# A Nanobody Against a GIY-YIG Domain-Containing Protein

A glutamine stands midway along a helix near the N-terminus of the target, a GIY-YIG domain-containing protein from Pseudomonadota. Its amide can both give and accept hydrogen bonds, and all three CDR loops of the starting nanobody settle around its helix.

Target sequence: MELTMKNPTVENLKVLTQEFFSLHWNAVLLGSDYPEWSDIYEFTGSMPNHDKQGVYAFVKNGVVTYIGVGASSNGTGRYAGHGLGKRFQSYSKVVDGRHVPTDPRLVDAGAMITIGFKPEQSYLAYALEMFLIGKMSTEHNINRPSK

Starting nanobody: QVQLVESGGGLVQAGGSLRLSCAVSGRTSSINLTGWFRQAPGKEREFVAGIVKYAGTTYVADSAKGRFTISRDNAKNSVYLQMDSLKPEDTALYYCAAATIVRLELIDSPSGYDYWGQGTQVTVSS

Residues are numbered sequentially along each chain, not by an antibody scheme. The glutamine is the target's Gln18. Every structure and every effect on binding here is computed, not measured, and reflects a model's judgment of the interface.

## Trial 1: Thr57→Tyr

Upon Thr57→Tyr in CDR2, the complex is predicted to form less readily. The binder's threonine hydrogen-bonds to the target's Glu11 and rests against its Val15. The tyrosine variant has no reliable pose, but the ring may be too bulky to sit so near the helix. The starting design remains the running best.

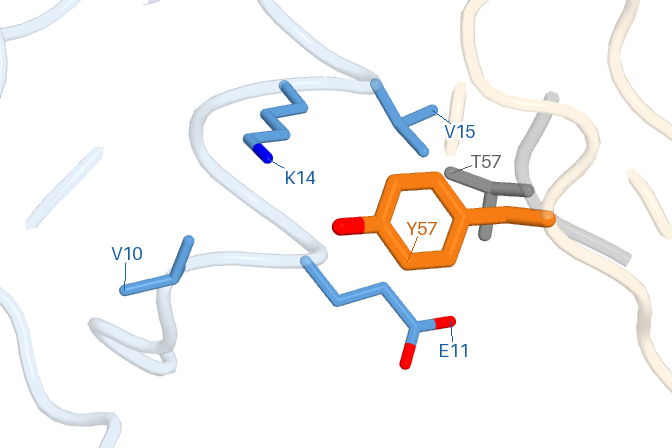
Thr57→Tyr beside the target's Glu11, Lys14 and Val15, with the old side chain gray, the new one orange and target residues blue. Only one of the repeated predictions is pictured each time, with dashes for its possible hydrogen bonds; the text goes by what most predictions agree on, which may be fewer bonds.

## Trial 2: Val52→Tyr

The binder is altered by Val52→Tyr in CDR2, and its predicted grip loosens. The valine lies against the target's Val15 and Gln18, one helical turn apart. The variant cannot be placed with confidence, perhaps because this spot has little spare room. Valine stays.

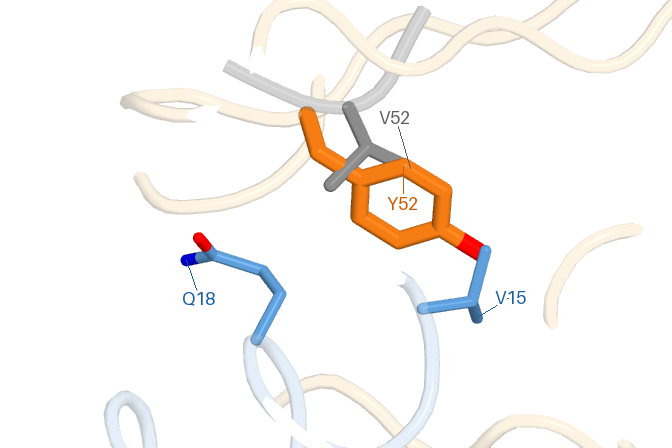
Val52→Tyr beside the target's Val15 and Gln18.

## Trial 3: Asn32→Val

Introduced into CDR1, Asn32→Val improves the predicted affinity. The asparagine hydrogen-bonds to the target's Gln18 and touches its Ser22, whereas valine only grazes them. Meanwhile, the binder's Val102 gains contact with Gln18. An exposed hydrogen bond competes with water and may be worth little, though the contacts do not fully explain the gain. This variant becomes the running best.

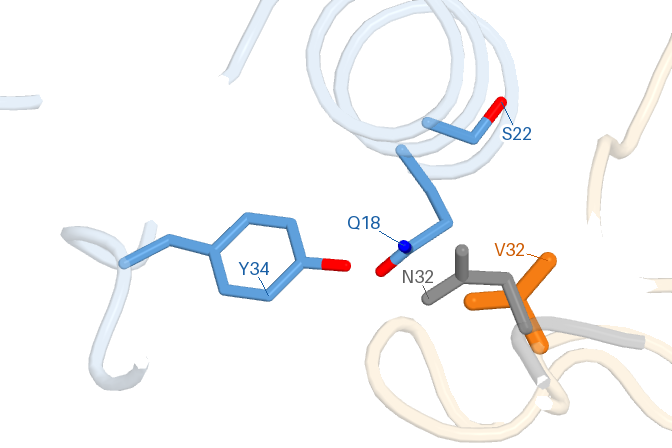
Asn32→Val near the target's Gln18, Ser22 and Tyr34.

## Trial 4: Tyr54→Met

The Tyr54→Met variant is predicted to bind about as well as the running best. Like the tyrosine, this CDR2 methionine leans on the target's Gln18 and Tyr34, and it adds a backbone hydrogen bond to Gln18. A flexible nonpolar chain can apparently stand in for the ring. The edit is not carried forward.

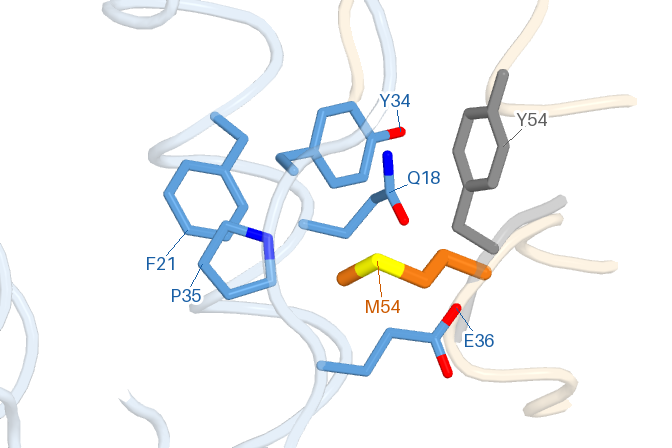
Tyr54→Met among the target's Gln18, Phe21, Tyr34 and Glu36.

## Trial 5: Val102→Gln and Asp108→Asn

With Val102→Gln and Asp108→Asn in CDR3, the modelled complex forms far less readily. The binder's Val102 contacts the target's Gln18 and Glu19 and makes a backbone hydrogen bond to its Ser22. The binder's Asp108 lies against the target's Met1 and Leu3. No dependable pose emerges, so the cost could come from losing the compact valine, the charge or both. Both edits are dropped.

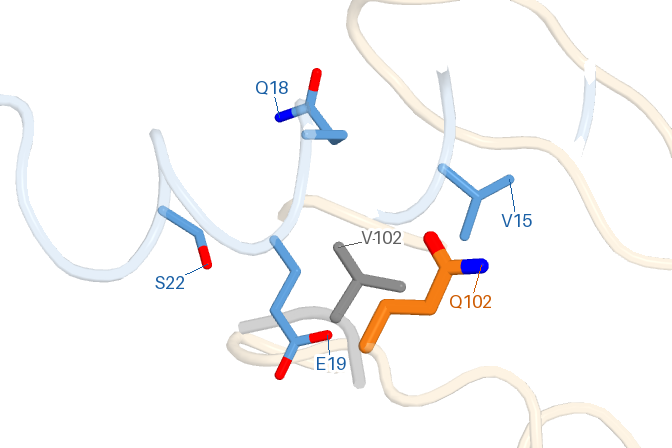
Val102→Gln beside the target's Val15, Gln18, Glu19 and Ser22.

## Trial 6: Thr57→Gly

Thr57→Gly weakens the binder's predicted hold. In the running best, the threonine rests on the target's Val15. Glycine has no side chain to offer and makes the backbone more flexible, either of which could matter in this setting, though the pose is too uncertain to tell. The running best is unchanged.

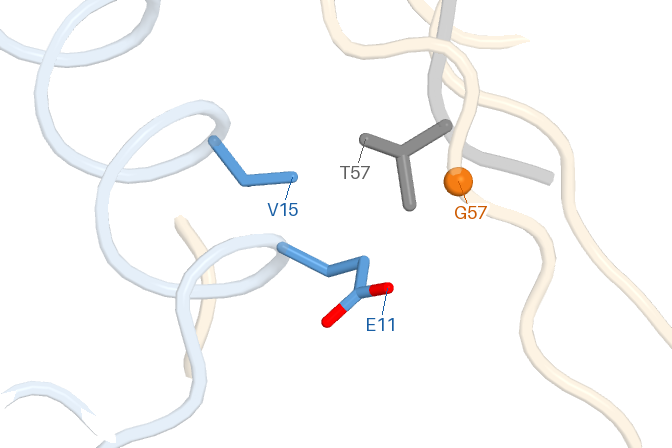
Thr57→Gly near the target's Glu11 and Val15.

## Trial 7: Val52→Leu

Introducing Val52→Leu severely compromises the computed affinity. Leucine keeps the nonpolar character facing the target's Val15 and Gln18, but it reaches farther and branches at a different carbon. Like tyrosine, it yields no trustworthy pose, which suggests that this position needs something as compact as valine. The edit is discarded.

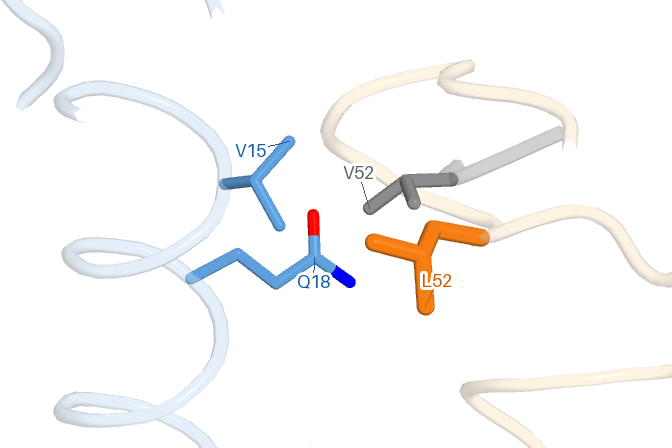
Val52→Leu beside the target's Val15 and Gln18.

## Trial 8: Ala55→Met and Ile107→Trp

The variant with Ala55→Met and Ile107→Trp is predicted to be a much weaker binder than the running best. The CDR2 alanine sits against the target's Lys14 and Val15, and the CDR3 isoleucine against its Leu3. Both edits add bulk at existing contacts, so crowding is plausible, but the unresolved pose singles out neither. Neither is kept.

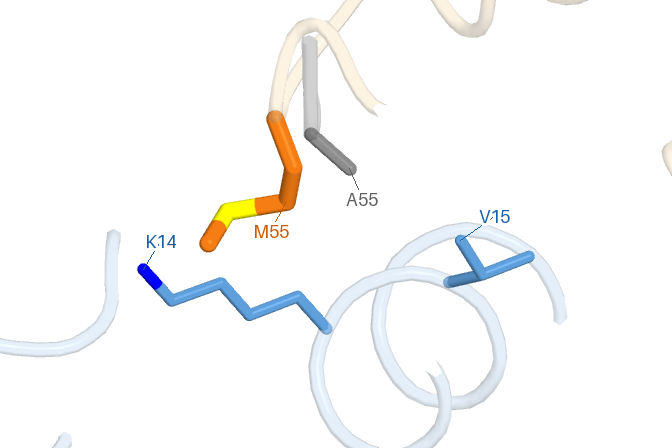
Ala55→Met near the target's Lys14 and Val15, with the variant laid onto the earlier design's pose.

## Trial 9: Ile101→Glu

Upon Ile101→Glu in CDR3, the complex is expected to form less readily. The isoleucine makes a nonpolar contact with the target's Leu23. The variant's placement is uncertain, but a carboxylate would probably pay to shed water beside a leucine that offers it no partner. Isoleucine stays.

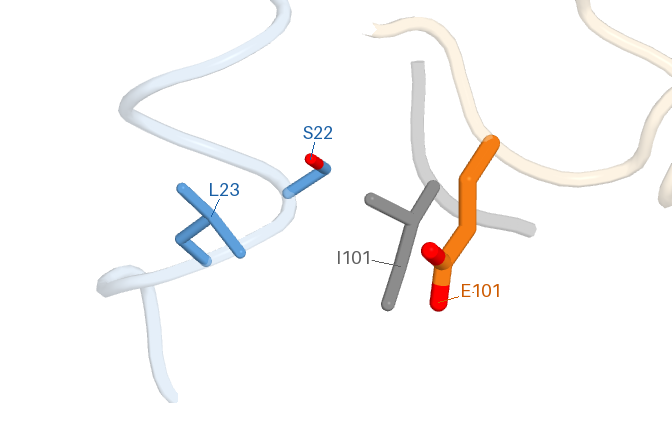
Ile101→Glu beside the target's Ser22 and Leu23.

## Trial 10: Tyr54→Met and Thr57→Gly

The binder is altered by Tyr54→Met and Thr57→Gly together, and its predicted grip tightens greatly. Where tyrosine reaches only the target's Gln18 and Tyr34, methionine now also meets Lys14, Thr17, Phe21 and Glu36, and its backbone hydrogen-bonds to Gln18. Gly57 merely skims the helix.

Neighboring binder residues adjust too. Lys53 and Ala55 gain backbone hydrogen bonds to the target's Gln18 and Glu36, respectively, and Val32 settles against Gln18. Ala55 leaves the target's Lys14 and Val15, and the framework's Phe47 leaves its Met1.

Alone, one edit is neutral and the other unfavorable, so the gain belongs to the pair. Glycine may let CDR2 shift so that methionine can lodge between the helix and the target loop bearing Tyr34. This variant becomes the running best.

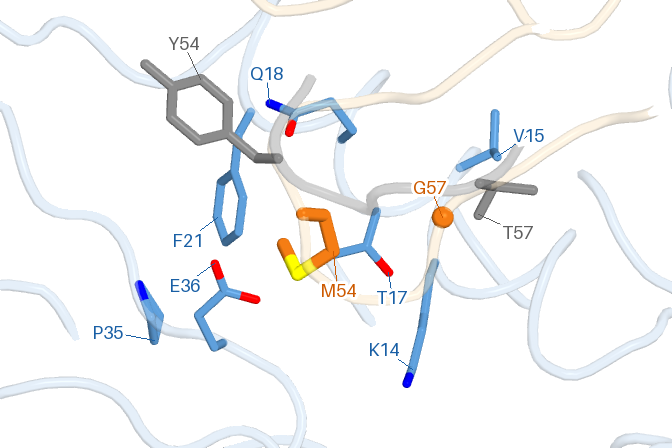
Tyr54→Met and Thr57→Gly with the target's Lys14, Val15, Thr17, Gln18, Phe21 and Glu36.

## Trial 11: Thr58→Met and Tyr59→Phe

Introduced into CDR2, Thr58→Met and Tyr59→Phe leave the predicted affinity about the same. Before and after, position 58 only brushes the target's Glu11 and Val15, and position 59 its Asn12, so both seem peripheral. The binder's Arg103 loses a contact with the target's Glu19 at no evident cost. The edits are set aside.

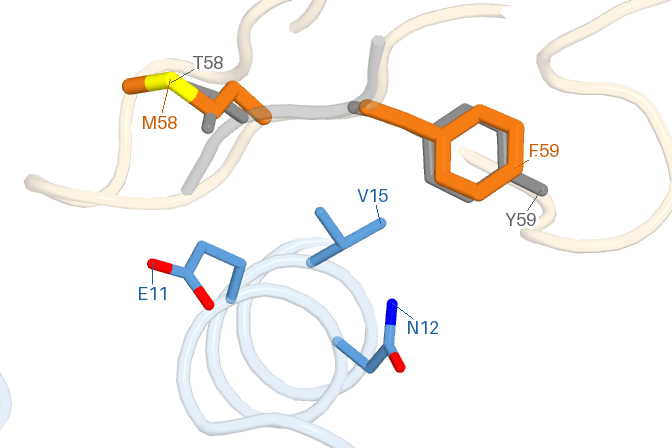
Thr58→Met and Tyr59→Phe near the target's Glu11, Asn12 and Val15.

## Trial 12: Tyr59→Leu and Leu104→Phe

The variant with Tyr59→Leu and Leu104→Phe is predicted to be a stronger binder than the running best. Position 59 still makes only glancing contact with the target's Asn12. In CDR3, phenylalanine keeps leucine's contacts with the target's Met5, Val15 and Leu16 and its backbone hydrogen bond to Glu19, and also reaches Asn12. The binder's Glu105 gains a salt bridge to the target's Lys135, while its Arg103 loses one to Glu19.

The ring may cover this largely nonpolar patch more fully, although neither edit is tested alone. Both enter the running best.

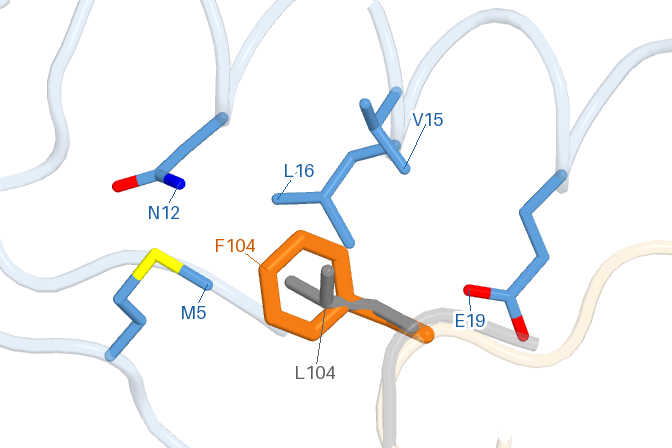
Leu104→Phe among the target's Met5, Asn12, Val15, Leu16 and Glu19.

## Trial 13: Gly57→Arg and Leu59→Phe

Upon Gly57→Arg and Leu59→Phe, the predicted complex forms far less readily. Both positions go from slight contact to real packing, arginine on the target's Glu11 and Val15 and phenylalanine on Val15. However, the backbone hydrogen bonds from the binder's Lys53 and Ala55 disappear, and its Met54 loses the target's Glu36.

The added bulk seems to lever CDR2 out of its seat. Phe59 is tolerated in trial 11, which casts suspicion on the arginine without proving the case. Both edits are dropped.

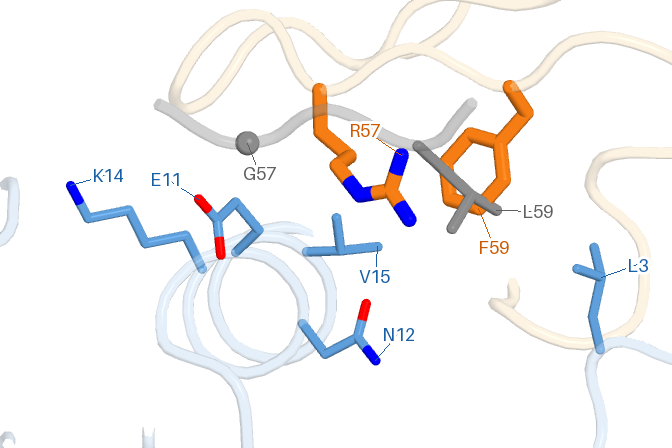
Gly57→Arg and Leu59→Phe near the target's Glu11, Asn12, Lys14 and Val15.

## Trial 14: Arg103→Leu and Glu105→Trp

Arg103→Leu and Glu105→Trp sharply loosen the binder's modelled grip. The arginine lies against the target's Leu23. The glutamate pairs with the target's Lys135, despite sitting near the like-charged Glu19. Tryptophan removes that repulsion but cannot form the salt bridge, and it adds bulk. With no credible pose, the cause stays open, and the running best stands.

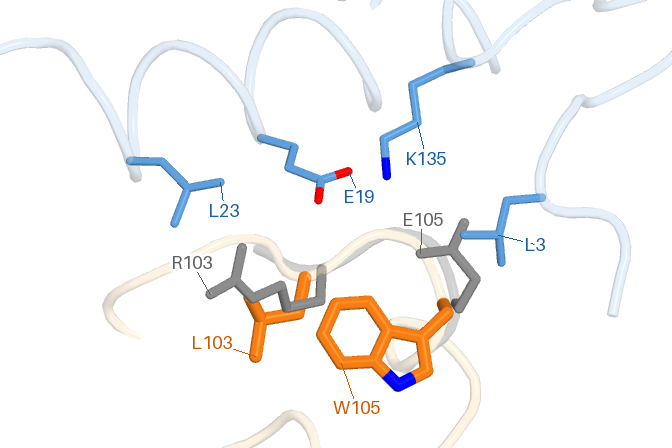
Arg103→Leu and Glu105→Trp near the target's Glu19, Leu23 and Lys135, with the variant laid onto the earlier design's pose.

## Trial 15: Arg103→Tyr

Introduced alone, Arg103→Tyr roughly conserves the predicted affinity. Tyrosine rests on the target's Leu23 as arginine does, so the positive charge appears dispensable. This hints that the loss in trial 14 comes from position 105, though leucine at 103 is never tested alone. Arginine is retained.

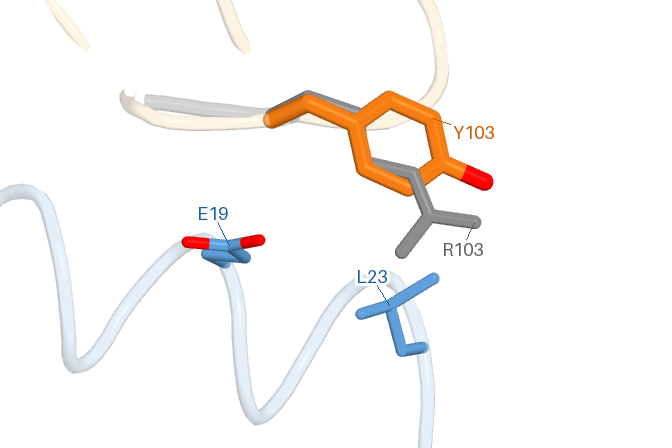
Arg103→Tyr beside the target's Glu19 and Leu23.

## The resulting design

The best design overall comes from trial 12 and carries Asn32→Val, Tyr54→Met, Thr57→Gly, Tyr59→Leu and Leu104→Phe. Its interface is modelled with confidence, and it is predicted to bind far better than the starting nanobody.

Final sequence: QVQLVESGGGLVQAGGSLRLSCAVSGRTSSIVLTGWFRQAPGKEREFVAGIVKMAGGTLVADSAKGRFTISRDNAKNSVYLQMDSLKPEDTALYYCAAATIVRFELIDSPSGYDYWGQGTQVTVSS

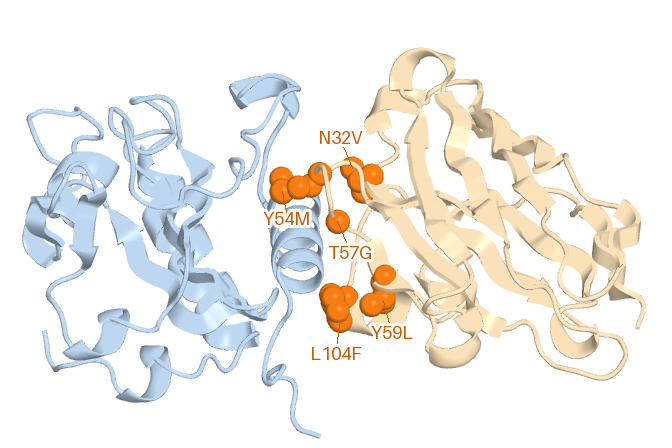
The final complex, with the target pale blue, the binder pale orange and the side chains that differ from the start shown as orange spheres.

## What this target wants from a binder

The predictions favor a binder that combines nonpolar packing with backbone hydrogen bonds along the target's helix. Around the target's Gln18, they favor compact valines at binder positions 32 and 52, and a methionine at 54 reaching toward the target's Phe21 and Tyr34. That methionine pays off when paired with glycine at 57.

In CDR3, the favored design has nonpolar residues at 101 and 102, and a phenylalanine at 104 over the target's Met5, Val15 and Leu16. It keeps an acid at 105 for the target's Lys135. Binder positions 58, 59 and 103 appear more tolerant.

The predictions disfavor larger side chains at 52, bulk at 57 and an acid at 101. Less certainly, since the evidence comes from paired edits, they disfavor enlarging 55 or 107, placing glutamine at 102 and removing the acids at 105 or 108. New side-chain contacts appear to be a poor trade when they cost CDR2 its backbone hydrogen bonds to the target's Gln18 and Glu36.